Designing a nanobody against HemY

The target is the iron-sulfur cluster assembly accessory protein HemY, or possibly one domain of it. The site combines a helix, two strands and neighboring loops.

Target sequence: MLDQNFTITQNAEHKIKELLVTEAPESRFRIRVLGGGCSGFKYDYKFDSNLAKTDKFFADGLVVIDELSLTLLMNSILDYHEDLGGAGFIVKNPNTSAKCGCGNSFSI

Starting nanobody, 113 residues: EVQLVESGGGVVQPGGSLRLSCVASRIDVSKRRMAWYRQTPGNQRDWLATIFSGPLITYADSVKGRFTVSRDNAKNTVYLQMNSLRPEDTALYYCRDLSYGYWGQGTLVTVSS

Co-folded model of the target and the binder:
Amino acid sequence: MLDQNFTITQNAEHKIKELLVTEAPESRFRIRVLGGGCSGFKYDYKFDSNLAKTDKFFADGLVVIDELSLTLLMNSILDYHEDLGGAGFIVKNPNTSAKCGCGNSFSI
Amino acid sequence: EVQLVESGGGVVQPGGSLRLSCVASRIDVSKRRMAWYRQTPGNQRDWLATIFSGPLITYADSVKGRFTVSRDNAKNTVYLQMNSLRPEDTALYYCRDLSYGYWGQGTLVTVSS
């Protein structure tokens, strides 16, 4: 059920695969929602070869999100943006009421 | 419930070839990151190759140019073609679904001079 409510774009999928080439073979792209940031919550991204009991898989196992973080990420889309001004992963989260200009912080 | 069953192992002379198969049940290998590993007695399992859910395939330096991974979606099967085999390739070979970390039971390859 919850995997229907989090998706990634082709841009994000391609970038994750590209970056995984240099990571340990078992690594996955982990997305976490942490307290802090300019708007009260922030996204944290890392490659992680470990799994926790509450982890949920997305994008055919490329992405892992813990259950608590997932409650704040429902109906979100992970994208990757790259232009001359910068590059980075972006979460398009319909549950948010505000975003920091960097796109990495939000509030409810 | 997920099962990965390797086959195709056996005894082969140095310089020979073998093709290993990994037949999966209850997953769709075309949508998964699948990998091959091998293990010699007393050692940890060594990663050999990964095939992604697309055209991307990566290999360990030790097997580049000799081993090739492929996938047959109609048979839900991943293959490892091993060419120019050497005695040091003797090992138990495992298929792995990297999405869940599940292992197959392994198939033995013996390269004897």

Numbering is sequential along each chain, not by an antibody scheme. Every verdict on binding rests on predicted structures, so structures and outcomes alike are computed, not measured.

At the start, the binder's CDR2 lies against the target helix carrying Lys17, Leu20 and Val21. CDR1, CDR3 and the framework meet target Pro25 through Arg28, and CDR3 also reaches target Phe57 and Asp60. Each design adds mutations to the incumbent, the best binder so far.

Q: Does T58A in CDR2 retain, exceed or fall short of the starting design's predicted binding?

A: It exceeds it and becomes the incumbent. Threonine and alanine both only graze target Val21, but binder Phe52 now packs against Val21 and binder Leu56 against target Glu18. The smaller side chain may let CDR2 settle closer to the helix.

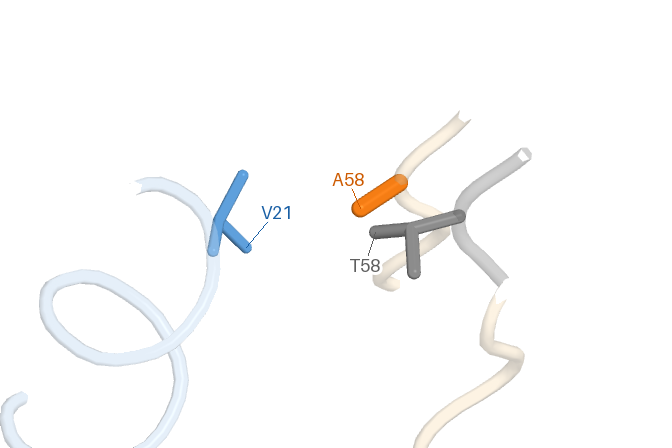
T58A beside target Val21, with the old side chain gray, the new one orange and target residues blue. Only one of the repeated predictions is pictured each time, with dashes for its possible hydrogen bonds; only those that persist from model to model count as bonds in the text.

Q: Should I prioritize K31N in CDR1 with S99E in CDR3?

A: No, predicted binding falls sharply, and no reliable pose emerges. Binder Ser99 had hydrogen-bonded with target Arg28 and the backbone of Asp60, which binder Lys31 brushed. Removing a positive charge and adding a negative one near that aspartate is plausibly unfavorable.

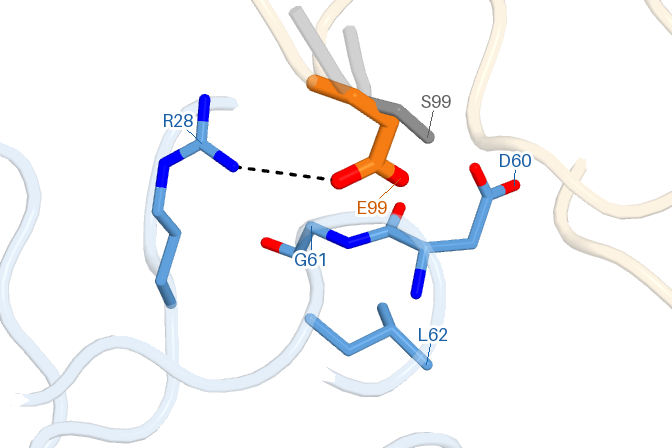
S99E with target Arg28, Asp60, Gly61 and Leu62.

Q: Before I order R32V in CDR1 with S99Y, do they hurt predicted binding?

A: No, they help, and both are carried forward. Binder Tyr99 keeps the backbone hydrogen bond to target Arg28 and trades serine's bond to Asp60 for packing on target Phe57, Asp60 and Gly61, while binder Tyr100 loses its packing there. Binder Val32 skims target Asp60, where arginine had no steady contact, and binder Arg33 gains a bond to the backbone of target Pro25. The ring's broad contact is a plausible explanation, though neither mutation is tested alone.

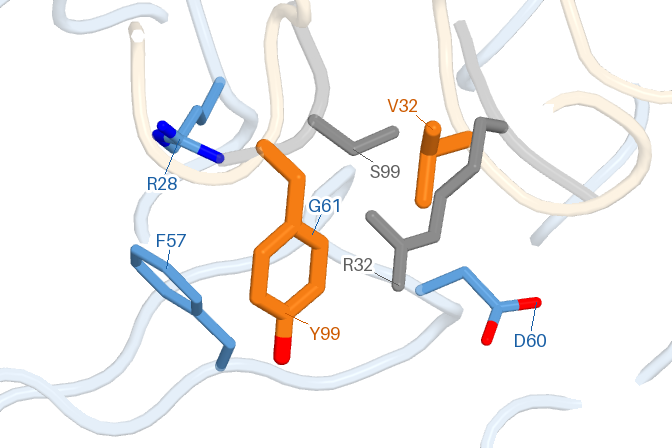
S99Y and R32V with target Arg28, Phe57, Asp60 and Gly61.

Q: After A58L, how well does this nanobody bind?

A: Probably far less well than before. Leucine packs on target Val21, which alanine only grazed, but binder Phe52 loses that valine and binder Ser53 loses its hydrogen bonds to target Lys17. The added bulk seems to displace more useful contacts.

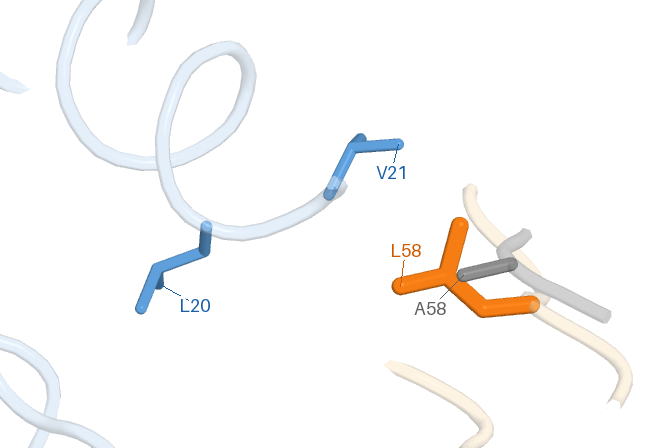
A58L with target Leu20 and Val21.

Q: Does F52V with Y99M match, beat or trail the incumbent's predicted binding?

A: It trails badly. Binder Phe52 covered target Lys17, Leu20 and Val21, whereas valine reaches only Lys17. Methionine at 99 packs only on target Asp60, and binder Ser53 loses its bonds to Lys17. Losing two rings probably leaves both patches poorly covered.

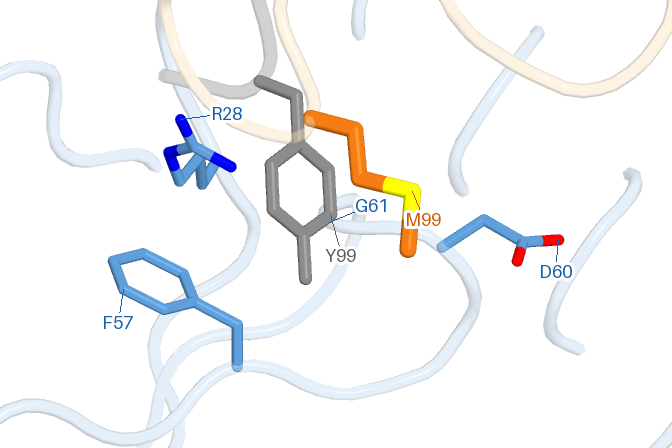
Y99M with target Arg28, Phe57, Asp60 and Gly61.

Q: Should K31Y with S53D in CDR2 be a priority?

A: No, modelled binding drops steeply. Binder Asp53 replaces serine's hydrogen bonds to target Lys17 with a salt bridge, but it also sits near the negative target residues Glu13 and Asp60. Repulsion may outweigh the attraction. Binder Tyr31, like lysine, hardly meets Asp60.

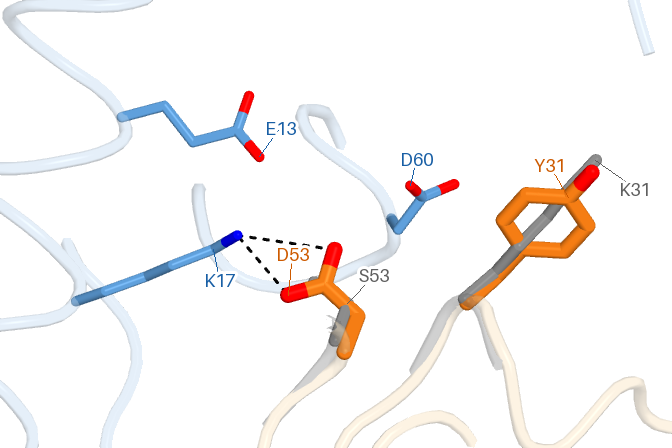
S53D and K31Y with target Glu13, Lys17 and Asp60.

Q: Before K31R with F52P goes on the order sheet, does the pair harm predicted binding?

A: Yes, severely, and the model cannot place the binder with confidence. Proline removes the ring that covered the target helix and constrains the CDR2 backbone. That looks more disruptive than exchanging positive side chains near target Asp60, but this design cannot separate the two.

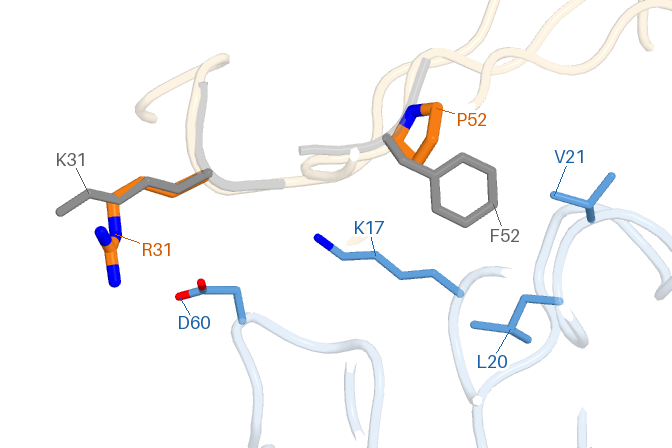
F52P and K31R overlaid on the incumbent's pose, with target Lys17, Leu20, Val21 and Asp60.

Q: With F52I and A58S, how well does the nanobody bind?

A: Probably less well. Binder Ile52 reaches the same three helix residues as phenylalanine, and Ser58 packs on target Val21. However, binder Ser53 loses its backbone bond to target Lys17, and binder Arg33 shifts from target Pro25 and Leu62 toward Leu20. Changing shape here may unsettle neighboring contacts.

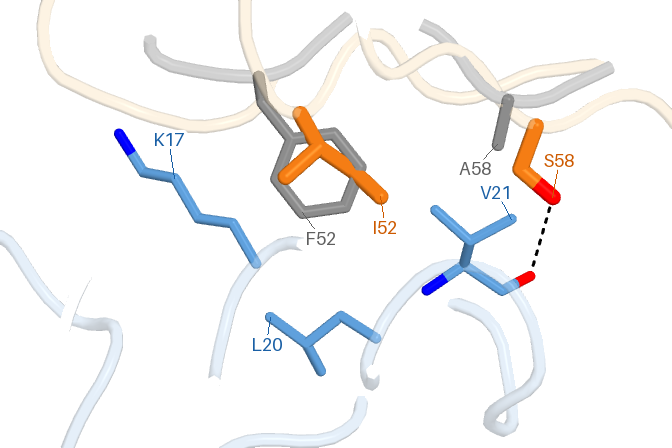
F52I and A58S with target Lys17, Leu20 and Val21.

Q: Does K31Y with V32Y retain, exceed or fall short of the incumbent's predicted binding?

A: It falls short. Binder Tyr32 packs on target Asp60, which valine only skimmed, while Tyr31 stays marginal. Binder Tyr99 loses target Phe57, and framework Tyr37 loses its hydrogen bond to target Glu26. Extra bulk in CDR1 may disturb the seating of CDR3.

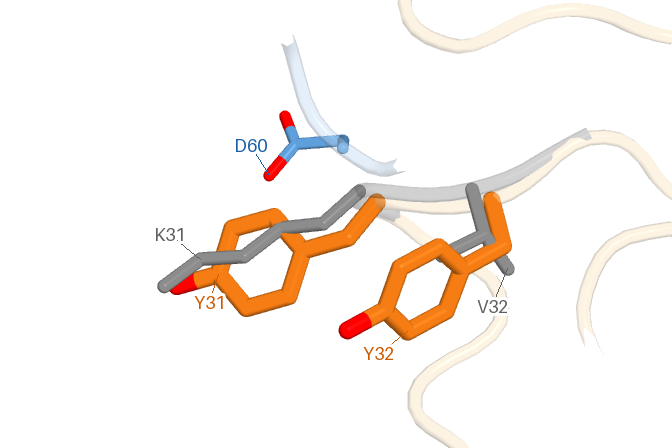
V32Y and K31Y beside target Asp60.

Q: Should I put V32N with Y99Q high on my list?

A: No, expected binding falls a long way. Binder Gln99 adds a hydrogen bond to target Arg28 but gives up the packing on Phe57, Asp60 and Gly61. Binder Asn32 remains as peripheral as valine. The extra bond appears a poor substitute for the ring's surface.

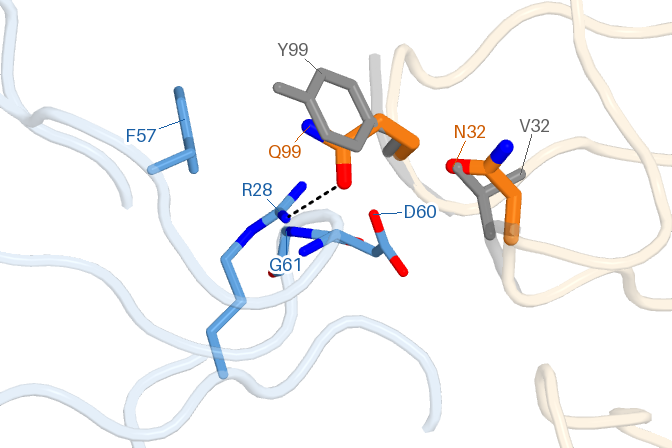
Y99Q and V32N with target Arg28, Phe57, Asp60 and Gly61.

Q: Before I order Y99N alone, does it hurt predicted binding?

A: Yes, it suffers. Asparagine keeps the backbone bond to target Arg28, packs on Gly61 and bonds to the backbone of Asp60, but it misses Phe57. Binder Arg33 also loses target Leu62. This single mutation shows that tyrosine itself matters, probably through its wider packing.

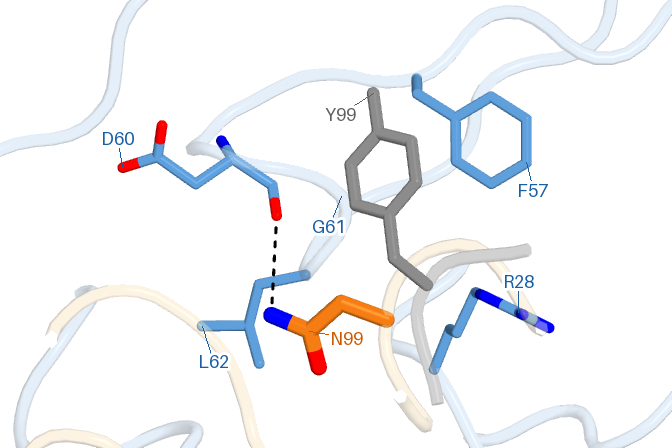
Y99N with target Arg28, Phe57, Asp60, Gly61 and Leu62.

Q: After S53H with L98W in CDR3, how well does it bind?

A: Probably much less well, with no dependable pose. Binder Ser53 had bonded to target Lys17, and the backbone of binder Leu98 to target Arg28. Either larger side chain might crowd those bonds, but there are no trustworthy new contacts to check.

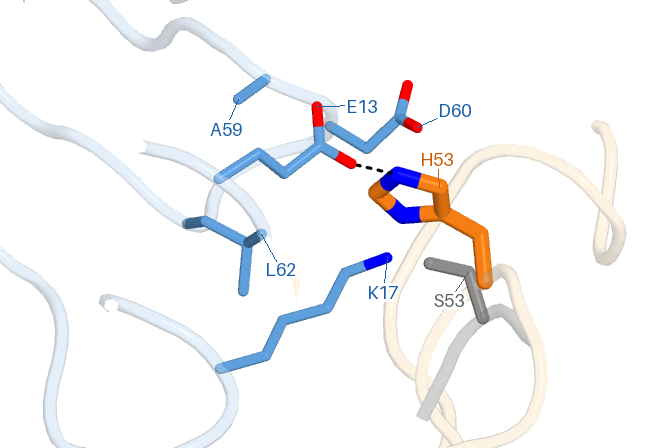
S53H with target Glu13, Lys17, Ala59, Asp60 and Leu62.

Q: Does V32N with R96H in CDR3 match, beat or trail the incumbent's predicted binding?

A: It trails by a wide margin. Binder Arg96 formed a salt bridge with target Glu26, and the shorter, mostly neutral histidine offers only a hydrogen bond. Lost charge pairing is a plausible cause, although Asn32, still just brushing target Asp60, may contribute.

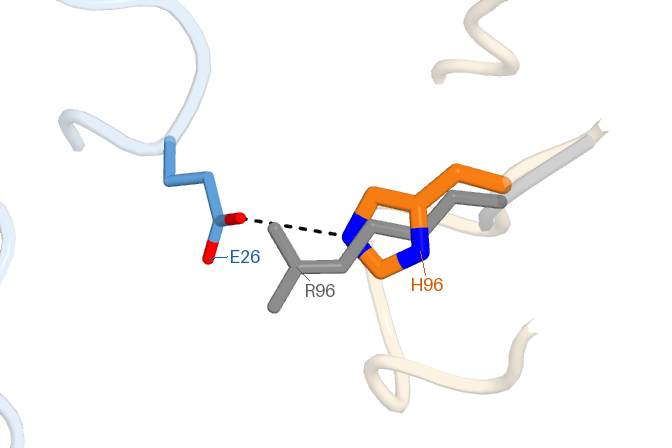
R96H beside target Glu26.

Q: Should I prioritize R33F in CDR1?

A: No, predicted binding falls sharply, and the pose becomes uncertain. Despite lying near the like-charged target Arg28, binder Arg33 bonded to the backbones of target Pro25 and Ser27 and packed on Leu62. Phenylalanine offers bulk, but its side chain cannot donate those hydrogen bonds.

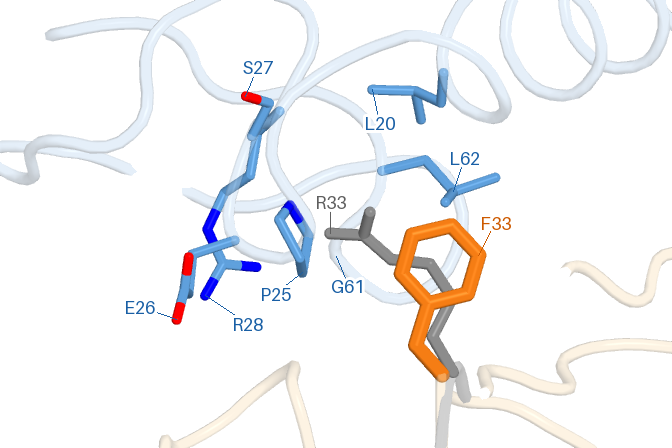
R33F overlaid on the incumbent's pose, with target Leu20, Pro25 through Arg28, Gly61 and Leu62.

Q: Before F52Y with L98K goes on order, does the pair cost any predicted binding?

A: Yes, a great deal, and no convincing pose remains. Tyrosine adds a hydroxyl to the ring that lay on target Leu20 and Val21, while lysine brings positive charge to a position bonded to target Arg28. Either could be responsible.

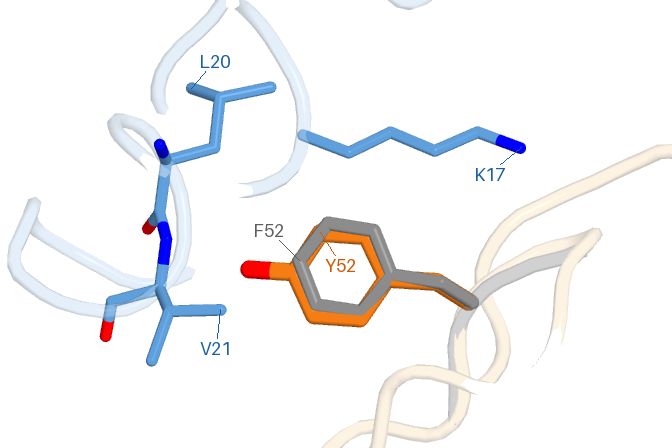
F52Y overlaid on the incumbent's pose, with target Lys17, Leu20 and Val21.

Q: After L56N in CDR2, how well does the nanobody bind?

A: Probably about as well as before, so the incumbent stays. Asparagine keeps leucine's packing on target Val21 but not on Lys17, and binder Arg33 loses its bond to target Pro25. A hydrophobic side chain appears optional here.

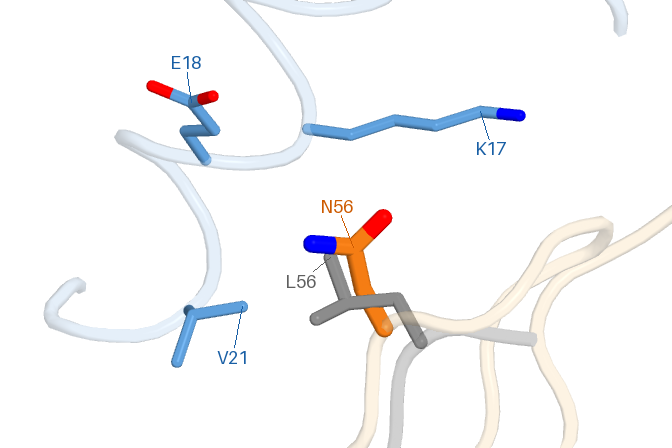
L56N with target Lys17, Glu18 and Val21.

Q: Does R33S retain, exceed or fall short of the incumbent's predicted binding?

A: It falls far short, with no settled pose. Serine can donate a hydrogen bond, but it is probably too short to reach the target backbone at Pro25 and Ser27 or to pack on Leu62 as arginine does.

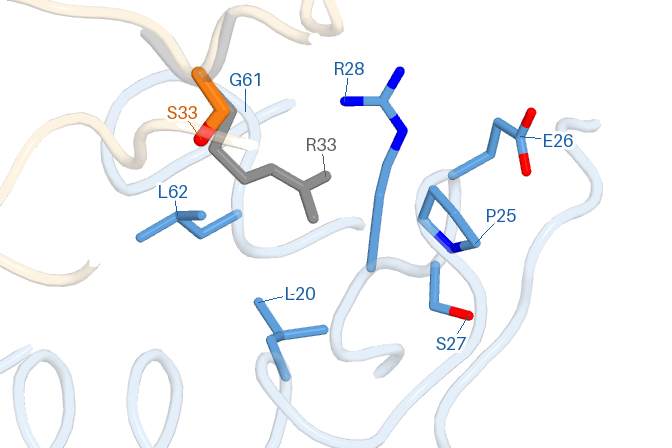
R33S overlaid on the incumbent's pose, with target Leu20, Pro25 through Arg28, Gly61 and Leu62.

Q: Should K31R with G101L in CDR3 be a priority?

A: Yes, predicted binding rises, and this design becomes the incumbent. Binder Arg31 packs on target Asp60 and forms a salt bridge with it, where lysine made only glancing contact. Binder Leu101 grazes target Glu26 and Arg28, where glycine had no steady contact. Binder Leu98 gains target Pro25, while Tyr37 loses its bond to Glu26. The salt bridge is the likeliest explanation, though neither mutation is isolated.

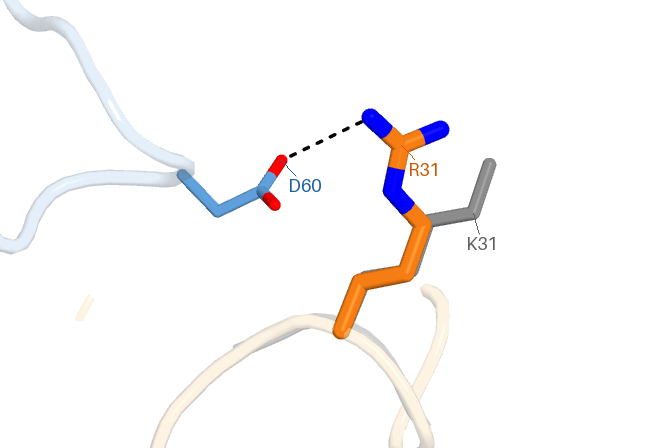
K31R beside target Asp60.

Q: Before I order R33I, does it hurt predicted binding?

A: Yes, greatly, and the binder again lacks a reliable pose. Isoleucine might suit target Leu62, but it cannot replace arginine's bonds to the target backbone. Together with phenylalanine and serine, it suggests that this position needs both reach and hydrogen-bond donors.

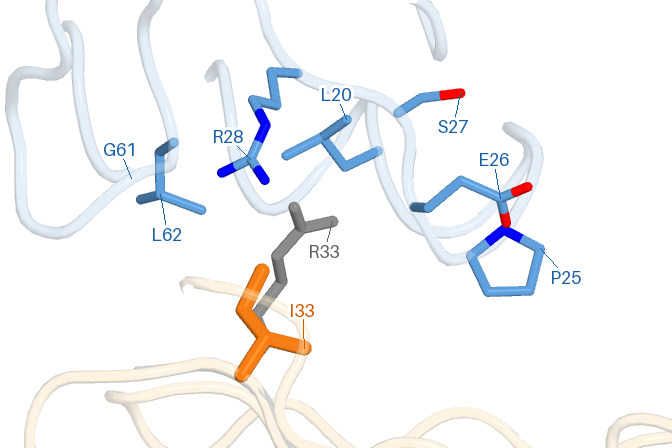
R33I overlaid on the incumbent's pose, with target Leu20, Pro25 through Arg28, Gly61 and Leu62.

The best design overall carries K31R, R32V, T58A, S99Y and G101L. Its predicted binding is far better than the start's, and its interface is modelled with confidence.

Final sequence: EVQLVESGGGVVQPGGSLRLSCVASRIDVSRVRMAWYRQTPGNQRDWLATIFSGPLIAYADSVKGRFTVSRDNAKNTVYLQMNSLRPEDTALYYCRDLYYLYWGQGTLVTVSS

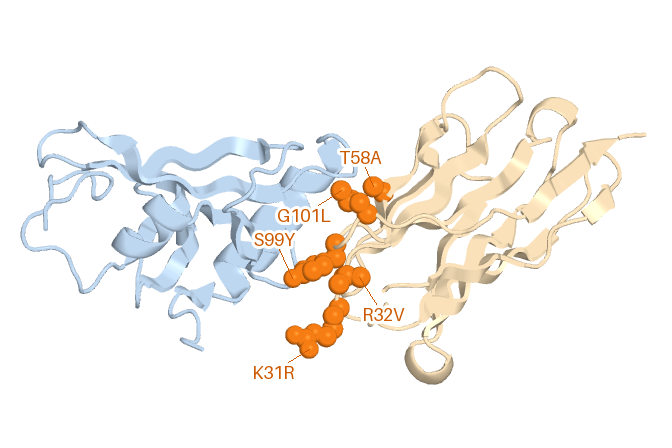
The final complex, with the target pale blue, the binder pale orange and side chains that differ from the start as orange spheres.

Against this target, the predictions favor arginine at binder position 33, bonding to the backbone of target Pro25 and Ser27, and tyrosine at 99, covering target Phe57, Asp60 and Gly61. Along the target helix, they favor phenylalanine at binder 52, a small neutral hydrogen-bonding residue at 53 and alanine at 58, while 56 tolerates asparagine. Binder Trp47 and Leu98 pack on target Pro25, and Arg31 pairs with target Asp60. Binder Arg96 seems worth keeping, although its salt bridge is not among the final contacts. The preferences at 31, 52, 53, 96 and 98 are less certain because they come from paired mutations.

The predictions argue against replacing binder Arg33, adding bulk at 58, giving up the rings at 52 and 99, or placing acidic side chains near target Glu13 and Asp60. A new contact is no guarantee of better modelled binding, especially when it displaces the contacts around it.